Engineer: This site on PurQ, a phosphoribosylformylglycinamidine synthase subunit from Pyrococcus furiosus, mixes aromatic rings, charges and exposed backbone. How can a binder cover the greasy parts while satisfying the polar ones?

The target is: MVKFAVVVFPGTNCDFETVEAIKRAGGKAERVWYKDSIKDYDGVVIPGGFSYADYLRAGAIAARQRIMEEIRELAEEGRPILGICNGFQILTEAGLLPGALRPNKIPRFLCKWVHLKVVDVRTPFTYLYEEGEVVRMPIAHAEGNYYIDDPSKVRIVFQYSDEKGSITEEANPNGSVLNIAGVANMEGNILGMMPHPERASHYFLGSEDGLKVFKGMVEWVRS

The starting 93-residue minibinder is: QEVKLTANVVQDEEGKWSAMLIGYDPNGPNLAAEMAEKADSAEAVVALMKEKNGNATITEIPDEEVKKPPGQRRFEVIVPASEAETFLDLLQQ

Predicted structure:
């Protein structure tokens, strides 16, 4: 039985949507308060919330919590770890992904649908996509401007693109390096992404564009 | 026709309260906003939301599965669908 921990920190907002997305993907998900143990779970999602709250500004608070040590242990076992939006920021501050998230190039809160090109399909989160596939997911952030000195230290998984998959400056909503929307560690089992796949997990317009992230995680652990 | 939003009402380190609202509508506009104005309490944030849309129904969501520290409260905010974009725009100003 495949069971995922959806970690709840102070300020977490999208935990209910994440649980629902994992259930729709055929898995089980439980919300777990960040002070509780997650050692018995098959994978972990750190959902989004406020991009920065003063209690989460001390990245040391979230990044140095005992639950992050357990997340590191699960990652070393090859378990899938997904950080969405603020969860991506937490993963970088904990050192589980390199780089950092900075304020958007135009310093305002962005809330819109974006197109993403899937550029690495060899991860638990993406193997159900086709390479170069263009997907739509929403963003909601003020600090989505990903920065890394040496991009060869990550696997670029998602890039902001136009509707045809072209990587253009106009398609980059926040100024991220190389239009990066999501990266994985070199092993591929830790993914941080700024777009919200849990908010693109419904197919009412003929799209399951974000749902495949969760389906991939579930099927990966099950196999 | 109504839109459901989740409002996370959070206290910062200076003791000020604000909200982030998120909803899902695959057929409509992207539904998220970060409230620009800060207030002195969670109740004051709720009052500000009601001020921006008097037709809003705002109900606190109990979270019995997770014990959490003071400084975060969660509300269901229901507004008429035709007013949702204006409501979110006003909150961000």
């Amino acid at each position: 039985m495949v069971k995922f921990a959806v970690v709840v920190f102070p300020g977490t907002n999208c935990d209910f949507e994440t649980v629902e997305a994992i259930k729709r993907a055929g898995g089980k998900a439980e919300r777990v308060w960040y002070k509780d143990s997650i050692k018995d779970y098959d994978g972990v999602v750190i959902p989004g919330g406020f991009s920065y709250a003063d209690y989460l500004r001390a990245g040391a608070i979230a990044a140095r919590q005992r639950i992050m040590e357990e997340i590191r242990e699960l990652a070393e076992e090859g378990r899938p770890i997904l950080g969405i939006c603020n969860g991506f920021q937490i993963l970088t501050e904990a050192g589980l992904l390199p780089g950092a998230l900075r304020p958007n190039k135009i310093p305002r809160f962005l809330c819109k649908w974006v197109h993403l090109k899937v550029v690495d399909v060899r991860t638990p989160f993406t193997y159900l996509y086709e390479e170069g596939e263009v997907v739509r997911m929403p963003i909601a952030h003020a600090e989505g401007n990903y920065y890394i000195d040496d991009p060869s230290k990550v696997r670029i998984v998602f890039q902001y693109s136009d509707e045809k998959g072209s990587i253009t400056e106009e398609a980059n909503p926040n100024g991220s390096v190389l239009n990066i929307a999501g990266v994985a560690n070199m092993e591929g089992n830790i993914l941080g992404m700024m777009p919200h796949p849990e908010r693109a997990s419904h197919y009412f317009l003929g799209s399951e564009d974000g749902l495949k992230v969760f389906k991939g995680m579930v099927e990966w652990v099950r196999s | 026709q109504e839109v459901k939003l989740t409002a996370n009402v959070v206290q910062d380190e200076e003791g000020k309260w604000s909200a982030m609202l998120i909803g899902y509508d695959p057929n409509g506009p992207n539904l998220a906003a970060e409230m620009a104005e800060k207030a002195d309490s969670a109740e004051a944030v709720v009052a500000l939301m009601k001020e921006k849309n008097g037709n809003a129904t705002i109900t606190e969501i109990p979270d019995e599965e997770v014990k959490k520290p003071p400084g975060q409260r969660r509300f269901e905010v229901i507004v008429p669908a035709s007013e949702a974009e204006t409501f979110l725009d006003l909150l961000q100003q």

Analyst: All structures and binding effects here are computed, and none has been tested experimentally.

Engineer: Round one makes binder edits E13D, I22V, P29R and E34Q. E13 touches target D54 and Y55, I22 target N13 and R199, E34 target F109, and P29 nothing steadily. How does binding compare with the start?

Analyst: It is predicted to be similar, so the start remains the running best. The pose is too uncertain to explain why.

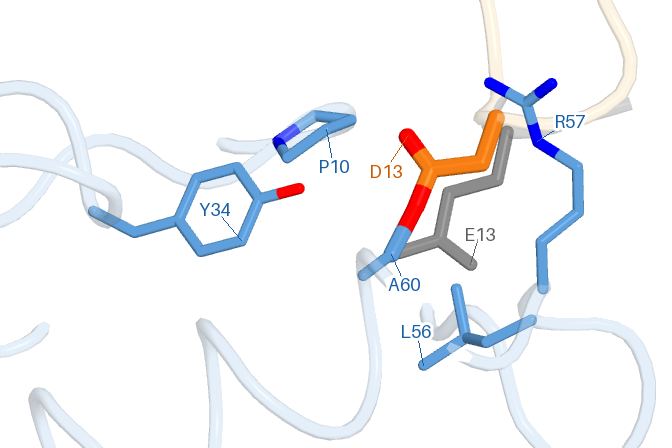
E13D near target L56 and R57, with the old binder overlaid on the new pose, old side chain gray, new orange and target residues blue. These views use one predicted model apiece and draw its polar contacts as dashes; the text goes by what most predictions agree on, which may be fewer bonds.

Engineer: T6 grazes target N13 and E17, while M20 rests on target F50 and F109. Do T6L and M20L leave binding intact?

Analyst: No, predicted binding suffers. Without a reliable pose, the cause stays open.

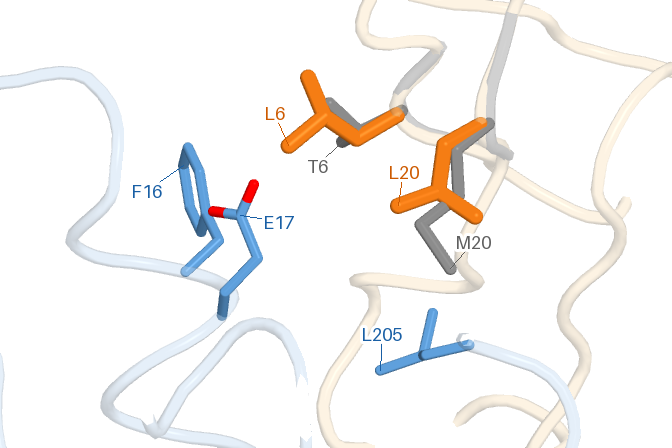
M20L and T6L, overlaid, with target F16, E17 and L205.

Engineer: Next come N8V, N27W, D63Y and P69W. N8 hydrogen-bonds to target G11 and T12 backbone, D63 pairs with target R31, P69 meets target P10 and W33, and N27 has no steady partner. Tighter or looser?

Analyst: Looser in prediction, with no dependable pose. Removing polar partners may contribute.

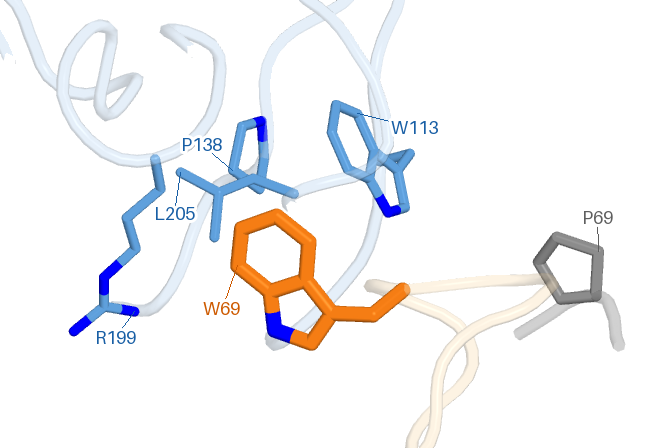
P69W, overlaid, with target W113, P138 and R199.

Engineer: M20 lies against target F50 and F109, and Y24 against target R199. G23 grazes that arginine, and K67 grazes target W33. How does the M20L, G23E, Y24M and K67I variant bind?

Analyst: More weakly, by prediction, and its placement is unresolved. M20L appears in both this loss and round two's, but never alone.

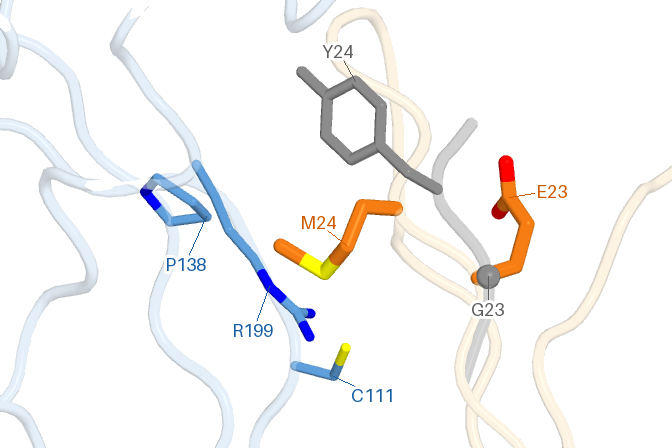
Y24M and G23E, overlaid, with target C111, P138 and R199.

Engineer: E34 touches target F109, and E65 forms a salt bridge with target R31. Do E34Q and E65L preserve binding?

Analyst: Yes, and predicted binding improves, so both carry forward. Q34 keeps its contact, while L65 nestles against target V8, R31 and W33. Covering that patch may be worth more than an exposed salt bridge, though either edit could contribute.

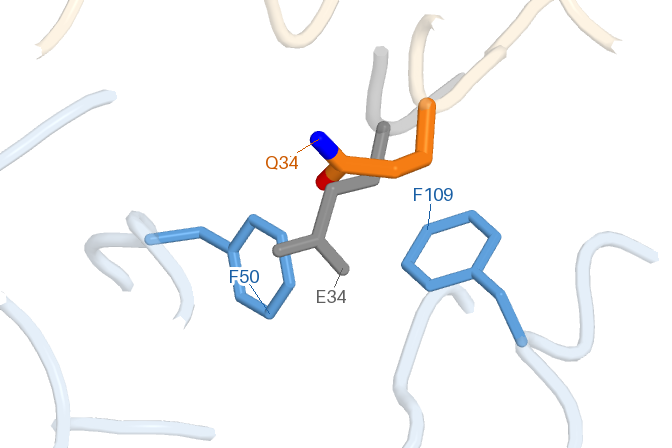
E34Q with target F50 and F109.

Engineer: Now Y24N, A32Q, Q34Y and D63E. The old residues meet target L205, C111, F109 and R31, respectively. Tighter or looser than the running best?

Analyst: Neither; predicted affinity is similar, and the edits are dropped. In a shifted pose, N24 meets target R199, Q32 and Y34 reach target F50, and E63 keeps the salt bridge. Losses elsewhere may offset the gains.

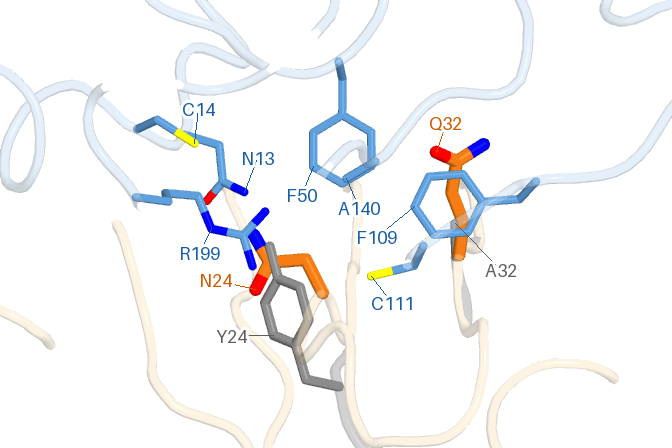
Y24N and A32Q, overlaid, with target F50, F109 and R199.

Engineer: D12 skims target D54, and A32 sits on target C111. Describe binding with D12I and A32W.

Analyst: Modelled binding roughly matches the running best, which stays. I12 reaches target Y52, Y55 and L56, and W32 covers target F50, F109, C111 and A140. However, the pose shifts and binder I22, N30 and Q34 lose contacts, perhaps cancelling the benefit.

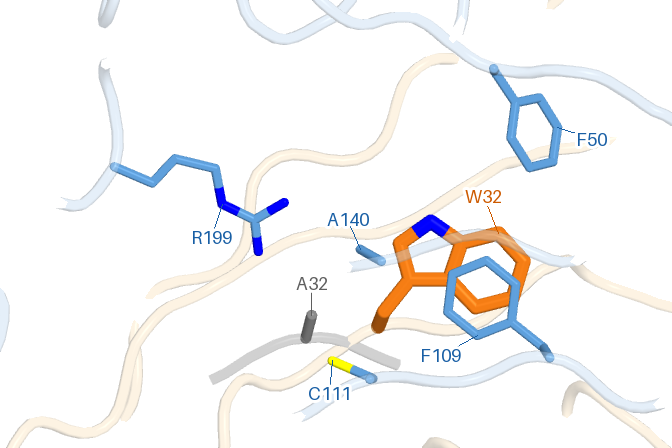
A32W with target F50, F109, C111 and A140.

Engineer: Loop residue P26 leans on target F204. Strand residue N30 touches target W113 and P138 and hydrogen-bonds to target R199. Do P26E and N30M leave binding intact?

Analyst: No, they are predicted to impair it. E26 only brushes target F204, and M30 lies against target C111, P138 and A140 without the hydrogen bond. Either loss could matter.

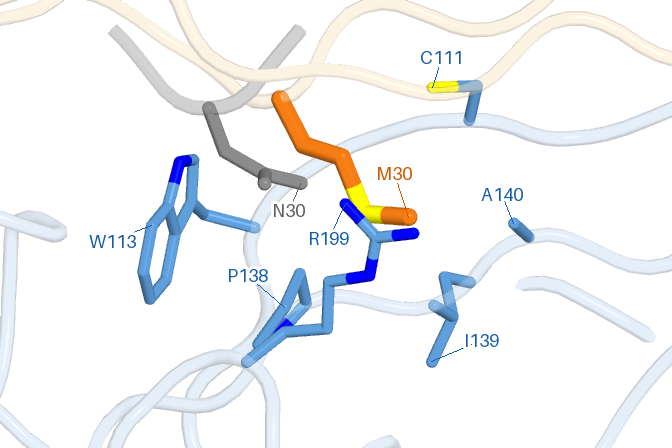
N30M with target C111, P138, A140 and R199.

Engineer: On the second strand, I22 contacts target N13 and R199, and Y24 target L205. Is the I22Y and Y24N variant tighter or looser?

Analyst: Neither, as computed, so the running best stands. Y22 meets target N13, C14 and E17 and bonds to the C14 backbone, while N24 scarcely reaches the target. The trade seems even.

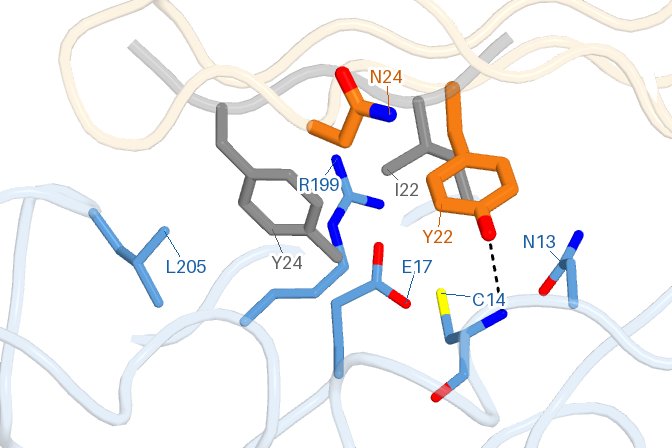
I22Y and Y24N with target N13, C14 and E17.

Engineer: V10 grazes target F50. R74 bonds to target T12 backbone and pairs with target D15, though near the positive target R31. How does binding fare with V10L and R74N?

Analyst: It is predicted to be far weaker, with no trustworthy pose. Asparagine lacks arginine's reach and charge, a plausible cause, but V10L may share the blame.

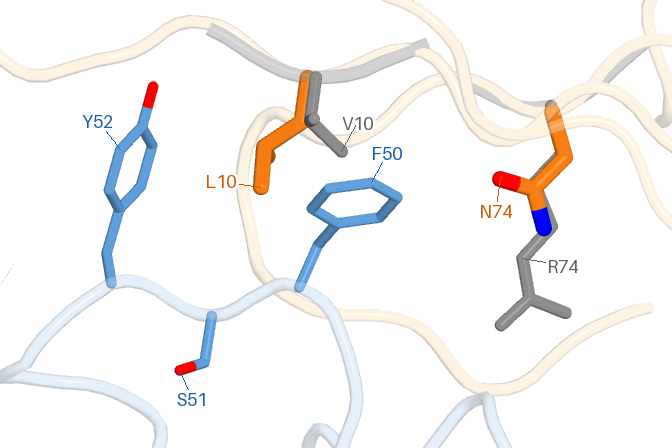
V10L and R74N, overlaid, with target F50, S51 and Y52.

Engineer: N30 hydrogen-bonds to target R199, and Q72 to target G11 backbone. Does binding withstand N30F and Q72W?

Analyst: The prediction is that it probably weakens. F30 spreads over the target's W113 and P138 patch, and W72 over target V8 through T12 and W33. Both hydrogen bonds vanish, and extra packing may not repay them.

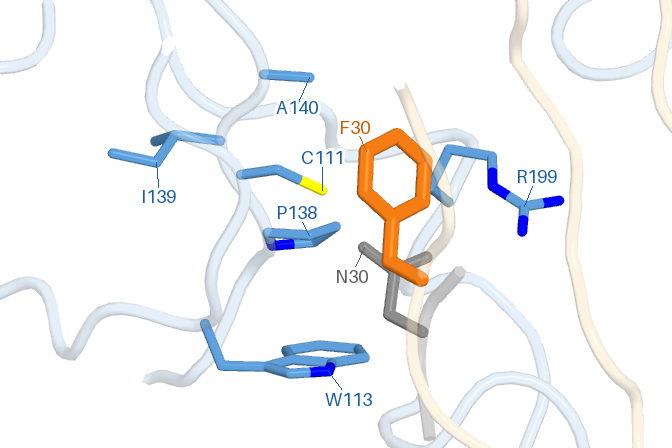
N30F with target W113, P138 and R199.

Engineer: N8 now rests on target N13, and Y24 on target L205. Tighter or looser with N8Y and Y24N?

Analyst: Looser, as modelled. Y8 hydrogen-bonds to target E17 and C14 backbone, and N24 keeps the leucine contact. But the pose shifts and binder N30 leaves target W113 and P138, suggesting that the larger ring displaces the sheet.

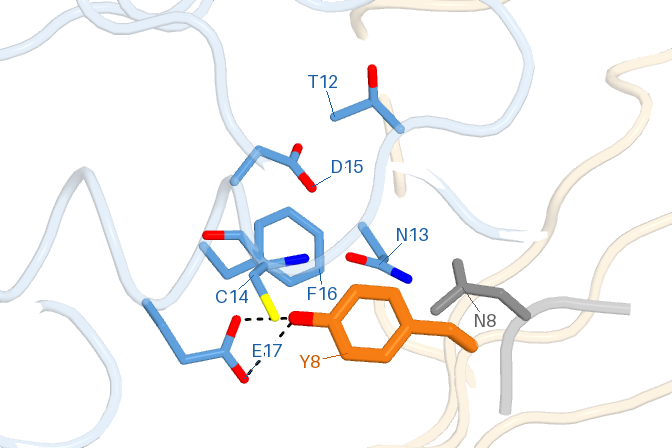
N8Y, overlaid, with target N13, C14 and E17.

Engineer: Take E13D, P29R, P69D and Q72N. E13 skims target A53 and R57, P29 has no steady partner, P69 brushes target P10, and Q72 bonds to target G11. How does this variant bind?

Analyst: Far more tightly in prediction, and all four carry forward. D69 forms a salt bridge with target R57 and touches target P10 and W33. N72 keeps the backbone bond and meets target P10. Binder D13 and R29 lack steady contacts, so the other two edits look likelier causes, though none is isolated.

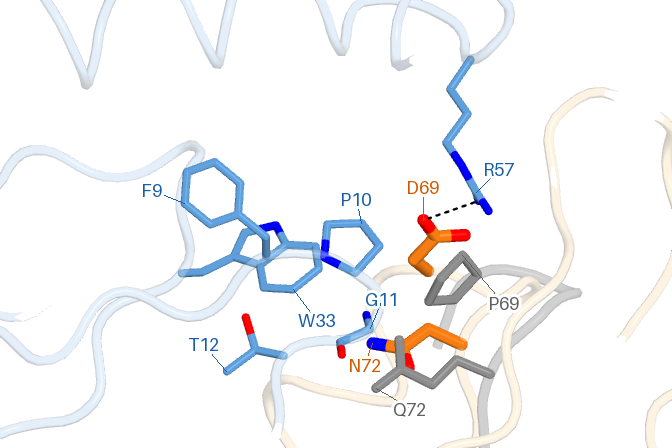
Q72N and P69D with target P10, G11, W33 and R57.

Engineer: I22 now touches target N13, C14 and R199. N30 meets target P138 and bonds to target R199 and L205. Do I22V and N30S leave binding intact?

Analyst: Yes, with a slight predicted improvement, so both are kept. V22 retains target N13 and C14, while S30 retains target P138 and a hydrogen bond to R199. Smaller side chains may fit more easily, but no new contact explains the gain.

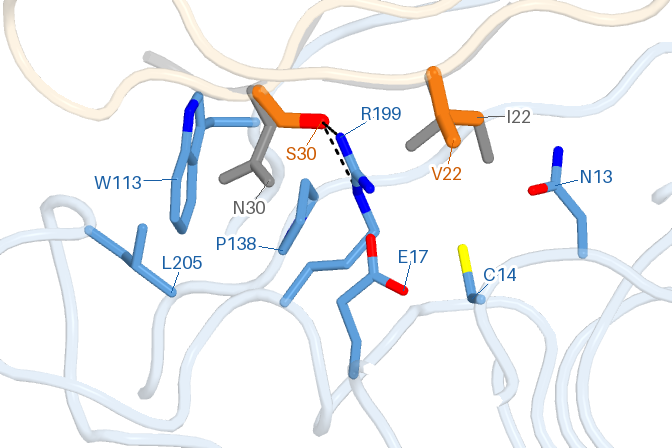
N30S and I22V with target N13, C14, P138 and R199.

Engineer: Consider S18K, M20I, L31W and L65D. S18 grazes target F50, M20 covers target F50 and F109, L31's backbone bonds to target R199, and L65 contacts target V8 and R31 through W33. Tighter or looser?

Analyst: Far looser, by prediction, with no settled pose. Putting a charge on leucine's largely nonpolar patch could be costly, but any of the four may contribute.

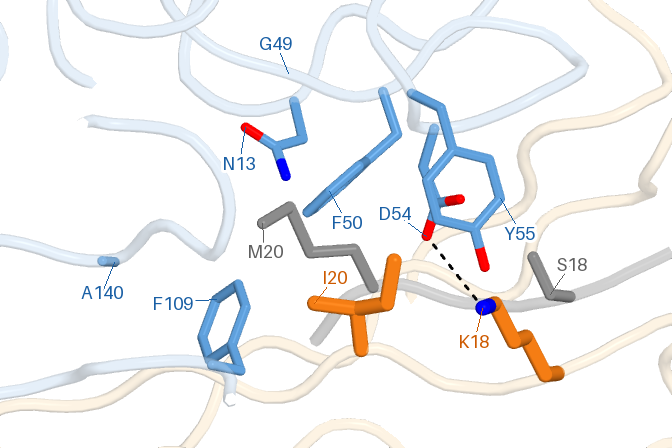
M20I and S18K, overlaid, with target F50, Y55 and F109.

Engineer: D69 pairs with target R57 and touches target P10 and W33, while helix residue Q92 skims target F109. Describe binding with D69Y and Q92M.

Analyst: It is expected to be weaker than the running best. M92 settles against target F109, and Y69 keeps target P10 and W33 but loses the salt bridge, the likeliest cost.

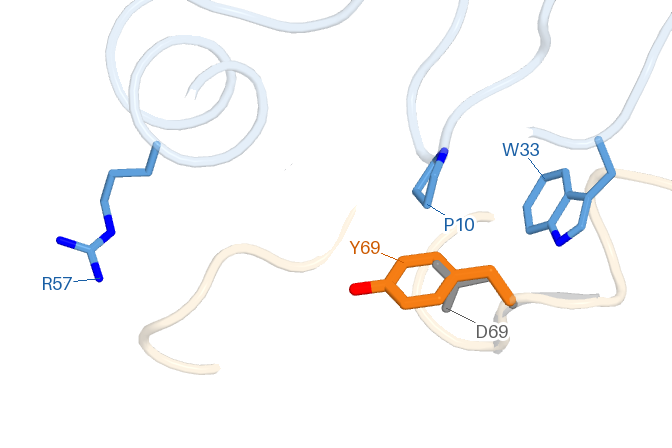
D69Y with target P10, W33 and R57.

Engineer: Which design comes out best overall?

Analyst: The one from round fourteen, carrying E13D, I22V, P29R, N30S, E34Q, E65L, P69D and Q72N. It is predicted to bind far better than the start, with a confidently modelled interface.

Its sequence is: QEVKLTANVVQDDEGKWSAMLVGYDPNGRSLAAQMAEKADSAEAVVALMKEKNGNATITEIPDELVKKDPGNRRFEVIVPASEAETFLDLLQQ

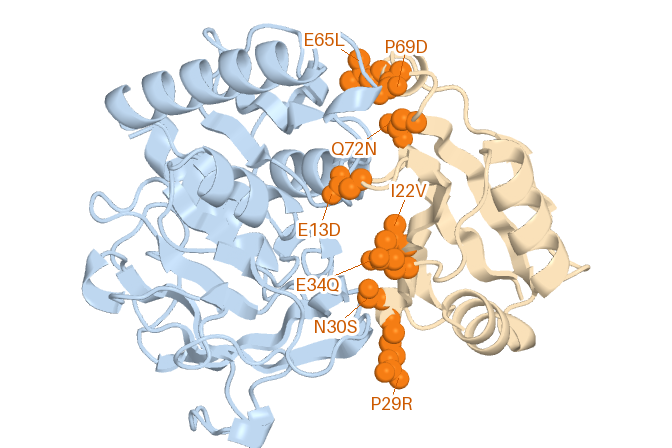
The final complex, with target pale blue, binder pale orange and side chains that differ from the start as orange spheres.

Engineer: What does this target want from a binder?

Analyst: The predictions favor leucine at binder position 65 against target V8 and W33, aspartate at 69 facing target R57, and arginine at 74 facing target D15. Along the strands, they favor methionine at 20 over target F50 and F109, a compact hydrophobic residue at 22, and small polar residues at 8, 30 and 72, beside target N13, R199 and P10, respectively.

They argue against bulk at those three polar positions, and against removing the charges at 69 and 74. These are inferences from grouped edits, but large aromatic side chains repeatedly add contacts without improving predicted binding.